Side-chain replacements in a minibinder against a HEPN domain-containing protein

The target was a HEPN domain-containing protein from Chloroflexota.

Target sequence: MTTEEFEDWLRRAESNLHIARRGRGEGVFLEDLCFEAQQAAEKALKALLIHLSGDYPRVHAFTLLLERLQQHVAVPEPIREVVELSDYAVQIRYPGDYYPVSEEEYERALELAERVLRWVRSQTGQKREGP

Starting binder sequence: NRRRYLKRVRREFWGQGIMYVRAFNLLGFSDEEIEALLYPIAFTAPADELERIIAALDRFADFVLRLHARR

A model of the two together, with the target as the first chain:
Amino acid sequence: MTTEEFEDWLRRAESNLHIARRGRGEGVFLEDLCFEAQQAAEKALKALLIHLSGDYPRVHAFTLLLERLQQHVAVPEPIREVVELSDYAVQIRYPGDYYPVSEEEYERALELAERVLRWVRSQTGQKREGP
Amino acid sequence: NRRRYLKRVRREFWGQGIMYVRAFNLLGFSDEEIEALLYPIAFTAPADELERIIAALDRFADFVLRLHARR
Repeated sequence: MTTEEFEDWLRRAESNLHIARRGRGEGVFLEDLCFEAQQAAEKALKALLIHLSGDYPRVHAFTLLLERLQQHVAVPEPIREVVELSDYAVQIRYPGDYYPVSEEEYERALELAERVLRWVRSQTGQKREGP
Repeated sequence: NRRRYLKRVRREFWGQGIMYVRAFNLLGFSDEEIEALLYPIAFTAPADELERIIAALDRFADFVLRLHARR
């Protein structure tokens, strides 16, 4: 597995996080931004797993990704809290699935995603591109 | 209210997930098979049914993990 593949996954995770952080505005539902936060965290964890194991994960669930990661690195309890984002992994598909997100829930989702990306970078020595 | 109840029950389900994953892995299920089983339950079950499913899965996973420990 190449460093280029890892960096591509992480760049896409950062793109999702950027959208979640800056996408607030007229006509934007917070649940859509929470989905972006979930995508950022998922991609970051996948990137780390590929980096550590060489295997491409075929699953999306945080529980499965974290369990596989635990076999390679210690996963801190604050990172395991990312499973809270699991509800956002499946966007609203049916009218009955609608679930309005509060400001507090959005801020929590953003915090969890940011925490995961920082942790993933610390495990790989990756630096963000400068300003 | 019912929205907060569902959210709480789903969070519990995901929190128990590592035990479920380990139990199903010991029975030979692949990660893909486990996800295909768990995702629909979490996203389609009413909260009261999900709560009962959690109780059943907890007992099942505990049984499997104890059975494995005897090997």

All structures and binding effects described here were computed, and would need experiments to confirm them.

Swapping in R3H/G15H/V21S made the design a stronger binder in the prediction. All three replacements lay in the binder's first helix. G15 had made no lasting contact, whereas H15 packed against target E81, V83 and E84 and hydrogen-bonded to E84. S21 kept valine's contacts with target L64 and E67 and added a hydrogen bond to T63, while H3 rested on target Y99 as arginine had. Binder I18 also gained packing against target T63, L66 and R80. The added packing and hydrogen bonds probably helped, though no single replacement could be credited. This variant became the working design.

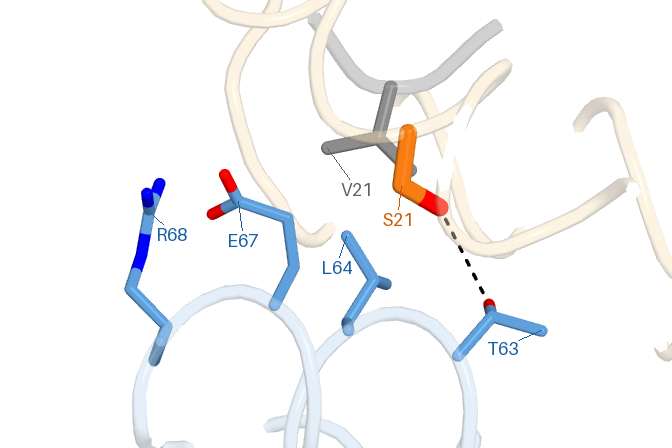
V21S near target T63, L64, E67 and R68, with the old side chain in gray, the new one in orange and target residues in blue. The close-ups each come from a single predicted structure, whose polar contacts are dashed; the description keeps to bonds found in a majority of the models.

Once D62R was introduced, binding was expected to stay level with the working design. Neither aspartate nor arginine at this third-helix position held a contact with the target, which may explain why reversing the charge mattered so little. Binder E32 gained a salt bridge to target R58 but lost its packing on V59. The replacement was not kept.

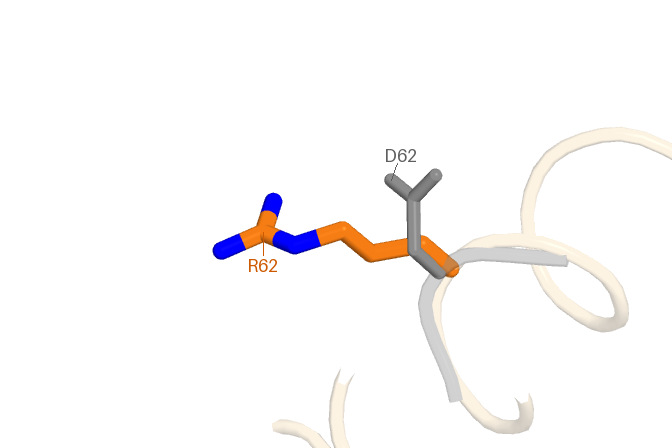
D62R, with no target residue close enough to be drawn.

In the calculations, I18W/E32W/Y39M appeared to compromise binding. Binder I18 had nestled among target T63, L66, E67, R80 and V83, but the bulkier tryptophan only grazed T63 and E67. In the second helix, W32 and M39 made only marginal contact where their predecessors had packed against target V59 and A61. The hydrogen bonds from binder H15 and S21 also disappeared, suggesting that the added bulk kept the helices from seating closely. The variant was dropped.

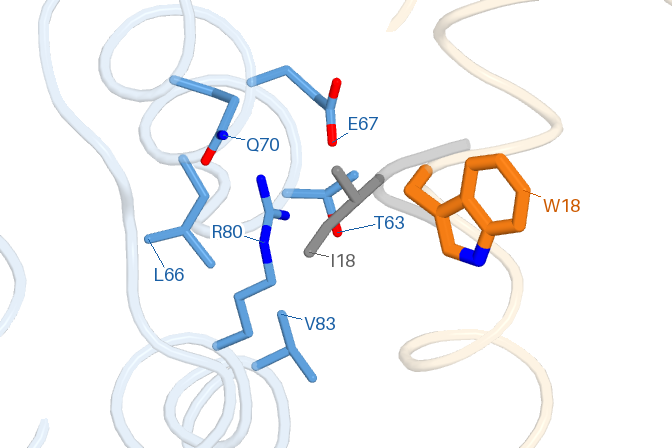
I18W with target T63, L66, E67, Q70, R80 and V83.

Following L27A, the binder was predicted to bind the target more tightly. This first-helix position had no steady contact with the target as either leucine or alanine, and the only change elsewhere was that binder E32 stopped packing against target V59. The contacts therefore did not explain the gain. L27A was carried into the working design.

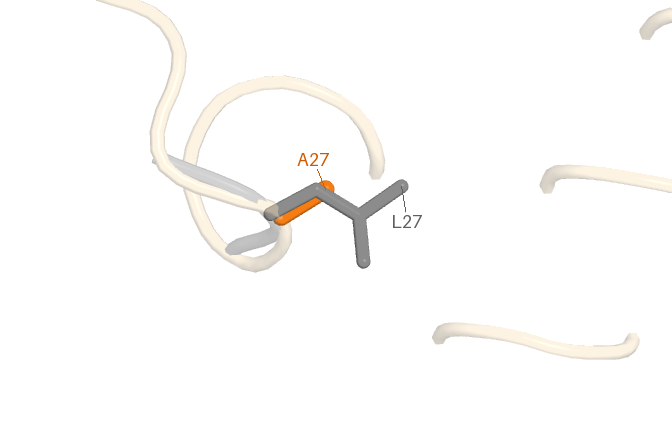
L27A, with no target residue within drawing range.

The H3R/K7R/P40Y variant showed diminished binding in the model. Returning binder position 3 to arginine lost the contact with target Y99. R7 retained lysine's salt bridge to target E105 and added a hydrogen bond to the P100 backbone, while position 40 in the second helix still made no steady contact. Binder R10 gained a salt bridge to target D87, and binder S21 lost its packing on target E67. The new polar contacts apparently did not make up for the other changes, and the working design stood.

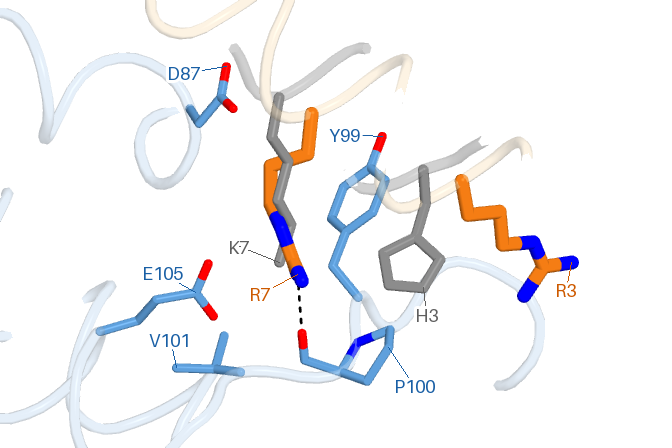
K7R and H3R with target D87, Y99, P100, V101 and E105.

Judged against the working design, the predicted hold of H15K/S21E/D31K/Y39K on the target was far looser. The variant could not be placed reliably, so only the old contacts offered clues. H15 and S21 had hydrogen-bonded to target E84 and T63, D31 had paired with target R68, and Y39 had covered target A61. Putting glutamate near target E67 and lysine near target R68 could have brought like charges together. None of the replacements was retained.

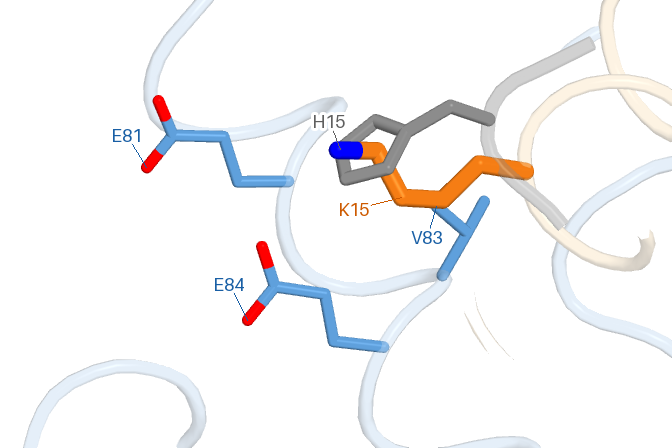
H15K laid onto the earlier design's pose, with target E81, V83 and E84.

Swapping in I18V/N25L/D31P/P40D gave a stronger predicted binder. The smaller V18 still packed against target T63, L66 and E67, though it no longer reached R80 or V83. L25 lay against target E67, where asparagine had only brushed R68. In the second helix, P31 gave up aspartate's salt bridge to target R68 and touched P57, V59 and L64 lightly, while D40, like proline before it, had no steady partner. Binder R10 gained a salt bridge to target D87, and binder S21 lost contact with target E67. A better overall fit may have outweighed the losses. All four replacements entered the working design.

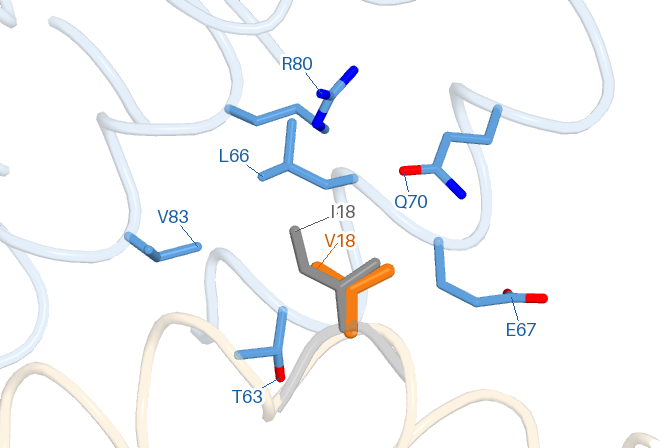
I18V with target T63, L66, E67, Q70, R80 and V83.

With R22L/P31D/R66E in place, binding was expected to fall far below that of the working design, and no dependable bound arrangement emerged. Binder R22 had lain against target E67, so leucine removed a positive charge beside an acidic residue. Position 31, in light contact as proline, returned to the aspartate that earlier designs had accommodated, and R66 in the third helix had no steady contact. Losing R22 was a plausible cause, but it was not tested alone. The variant was set aside.

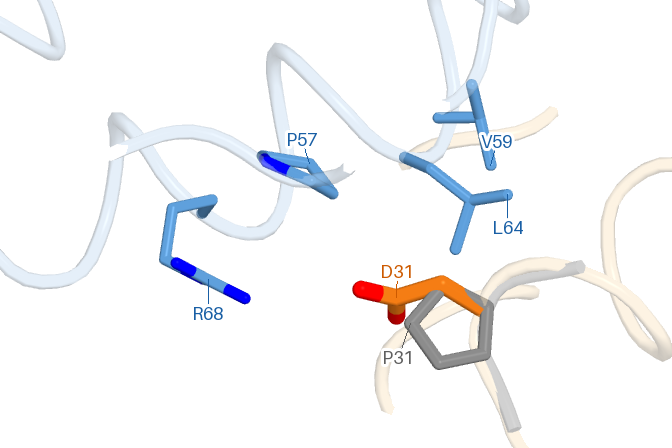
P31D laid onto the earlier design's pose, with target P57, V59, L64 and R68.

According to the model, W14F/E32L/I34L/E35G appeared to compromise binding severely, leaving the binder's position uncertain. W14 had packed against target V83 and S86 and hydrogen-bonded to D87, a bond that a phenylalanine ring cannot donate. E35 had bonded to the backbone of target H60 and A61, and glycine both removed that side chain and risked loosening the helix. These seemed larger losses than altering binder E32, which skimmed target R58 and V59, or binder I34, which lay on target L64. The working design was unchanged.

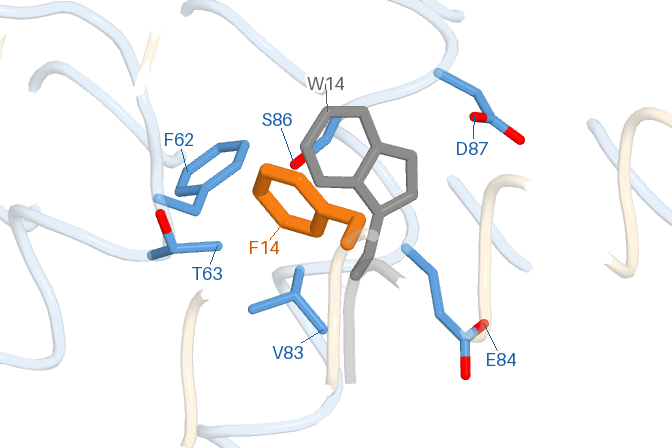
W14F laid onto the earlier design's pose, with target residues including V83, S86 and D87.

Following K7Y/R10H/W14K/E32M, the binder was predicted to bind much less tightly, and no trustworthy complex was obtained. Binder K7 and R10 had formed salt bridges with target E105 and D87, which tyrosine and a mostly neutral histidine would be unlikely to maintain. Lysine at position 14 lacked the broad ring that had covered target V83 and S86. Together these changes probably undermined the first helix's attachment, whatever the effect of replacing the lightly engaged E32. The variant was discarded.

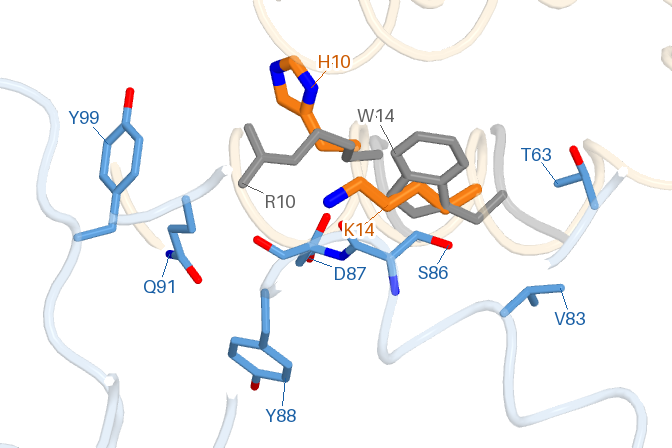
W14K and R10H laid onto the earlier design's pose, with target residues including V83, S86, D87 and Y88.

For the M19D variant, computed binding was greatly diminished. M19 had made no steady contact with the target, yet the variant had no reliable binding mode, so direct contacts did not account for the result. Methionine may have supported the binder's own fold, since aspartate is charged and poorly suited to the middle of a helix. M19 was kept.

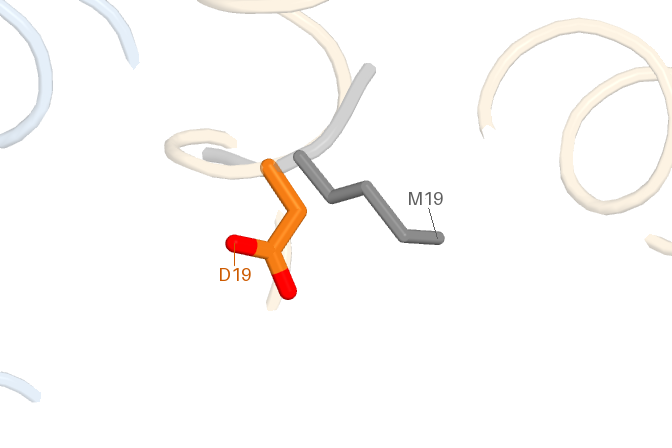
M19D laid onto the earlier design's pose, with no target residue near enough to show.

Compared with the working design, L25K/P31S/F43L had a far looser modelled hold, and its placement was unresolved. Binder L25 had packed against target E67, P31 had lightly touched the patch around target V59, and F43 had rested on target D87 and V90. Leucine may have been a poor substitute for that flat aromatic ring, although the flexible lysine or the loss of proline's rigidity could also have contributed. The replacements were not adopted.

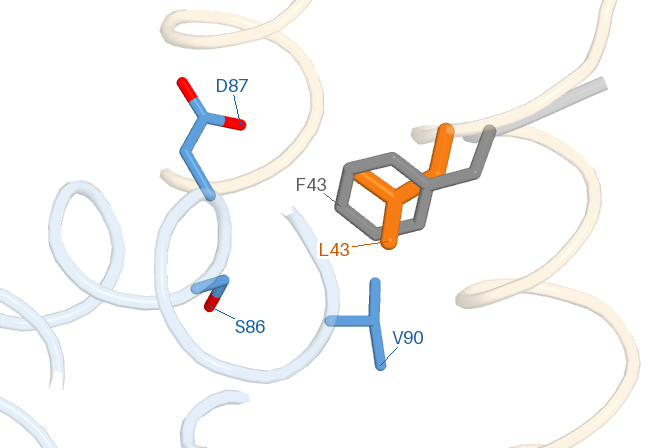
F43L laid onto the earlier design's pose, with target S86, D87 and V90.

Swapping in H15E/R22H/E35P/F43L left a much weaker predicted binder with no credible docked structure. Glutamate at position 15 would have faced the acidic target residues E81 and E84, and histidine at 22 offered less positive charge beside target E67. Proline could not reproduce the bonds from E35 to the target backbone and might have distorted the second helix, while F43L again removed the ring on target V90. Any of these could have been costly, and the variant was rejected.

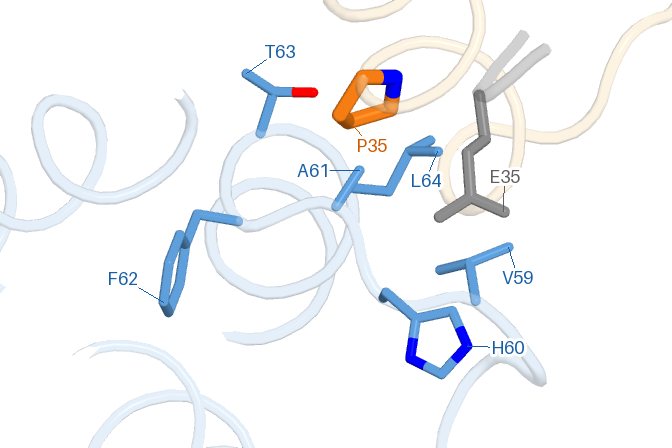
E35P laid onto the earlier design's pose, with target V59 through L64.

Once R10K/R11H/E32A/E35K was introduced, binding was expected to decrease sharply, and the new contacts could not be established. The carboxylate of binder E35 had been well suited to accepting hydrogen bonds from the backbone of target H60 and A61. Lysine could not fill that role and would have brought positive charge toward target R58, just as E32A removed a nearby negative charge. Replacing the arginines that met target D87 and E84 may have added to the loss. The working design remained as it was.

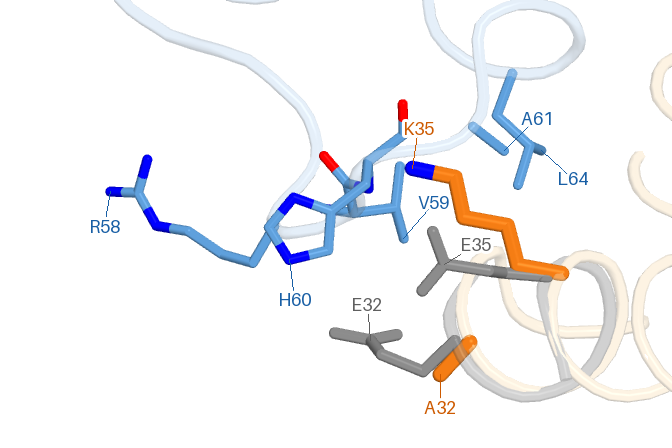
E35K and E32A laid onto the earlier design's pose, with target R58, V59, H60, A61 and L64.

In the calculations, R66E alone appeared to be neutral. Neither side chain at this third-helix position engaged the target, and the only difference was extra packing of binder H15 against target E84. This suggested that the earlier large loss with R22L/P31D/R66E had come from position 22, position 31 or both. R66E was not carried forward.

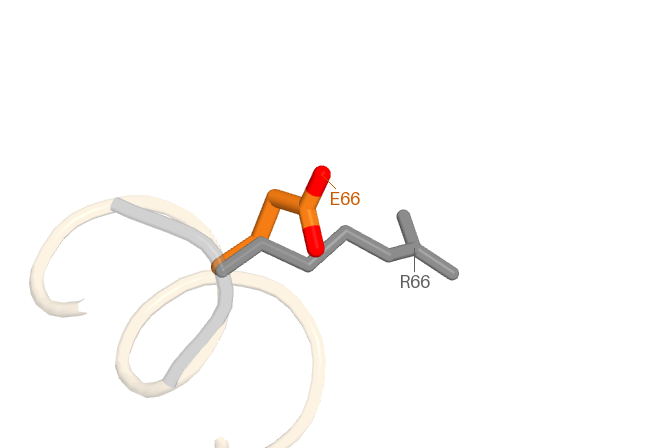
R66E, with no target residue close enough to appear.

Following K7L/R11K/I34K, the binder was expected to bind far less tightly, with no well-defined position on the target. Leucine removed the charge that had paired binder K7 with target E105, and lysine replaced the arginine lying against target E84. I34K put a charged group where isoleucine had met the hydrophobic target L64. The lost salt bridge and the mismatched charge were both plausible causes, and the variant was abandoned.

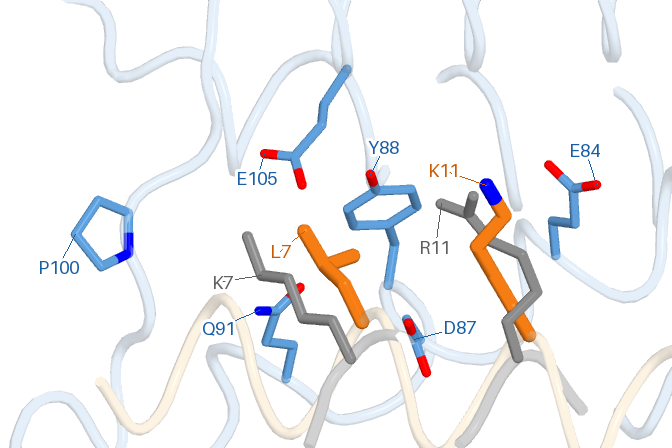
K7L and R11K laid onto the earlier design's pose, with target residues including E84, D87, P100 and E105.

In the I34T variant, predicted binding was preserved. Threonine, branched like isoleucine but smaller and more polar, still packed against target L64. Binder W14, H15 and L25 picked up contacts with target T63, E84 and L64, respectively, without a clear net benefit. Position 34 thus seemed to tolerate some polarity in a compact, uncharged side chain. The working design retained isoleucine.

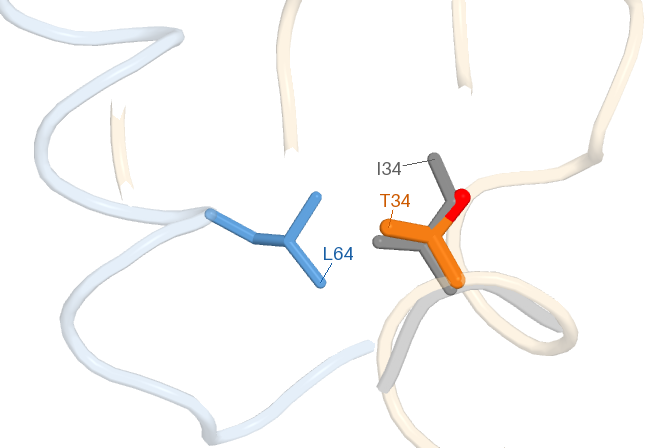
I34T beside target L64.

Judged against the working design, the computed hold of P46G was neither firmer nor looser. This binder loop residue made no steady target contact in either form, and the loop apparently tolerated glycine's flexibility. Binder K7 gained packing against target Y99, but the replacement was not kept.

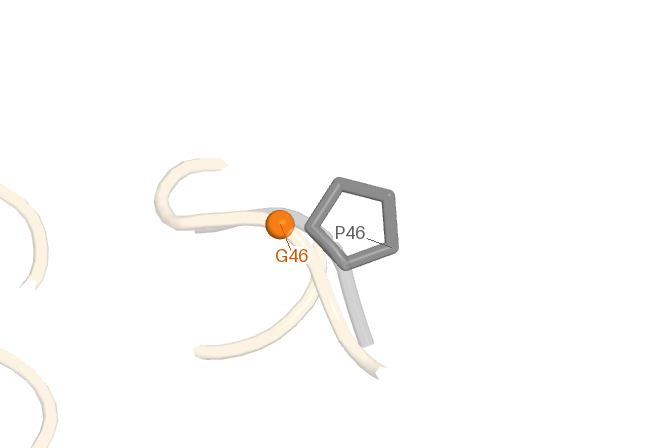
P46G, with no target residue near enough to be drawn.

The best design overall combined R3H/G15H/V21S, L27A and I18V/N25L/D31P/P40D. It was predicted to bind far better than the starting design, and its interface was modelled with confidence.

Final binder sequence: NRHRYLKRVRREFWHQGVMYSRAFLLAGFSPEEIEALLYDIAFTAPADELERIIAALDRFADFVLRLHARR

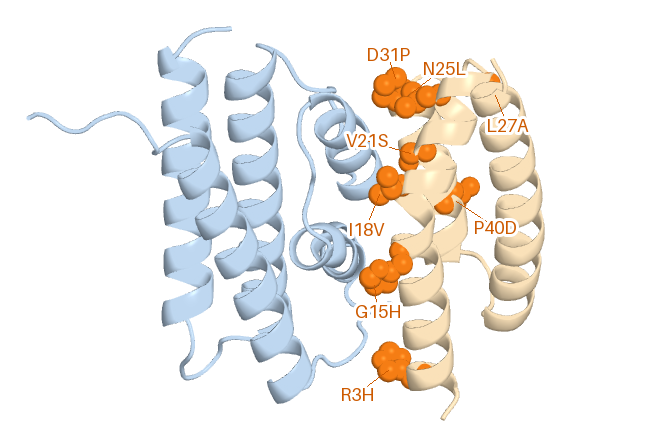
The whole final complex, with the target in pale blue, the binder in pale orange and side chains that differ from the start as orange spheres.

The predictions favored a first helix that met the target's acidic surface with positive charges and hydrogen-bond donors. Binder K7 and R10 paired with target E105 and D87, binder R11 and H15 met target E84, and binder R22 and L25 lay along target E67. Compact side chains suited the area around target T63, with valine at binder position 18 and a hydrogen-bonding serine at 21. Rings supplied further packing: H3 on target Y99, W14 on target V83 and S86, and Y39 and F43 around target V90. In the second helix, the favored designs had glutamate at 35 to bond with the backbone of target H60 and A61, and a branched, uncharged residue at 34 against target L64.

The predictions disfavored variants with bulk at binder position 18, acids at 15 or 21, lysine at 34, or the loss of the K7 and R10 salt bridges, the aromatic contacts or E35, although these lessons came from grouped replacements. The clearest single change to avoid was aspartate at position 19, even though the methionine there made no steady contact with the target.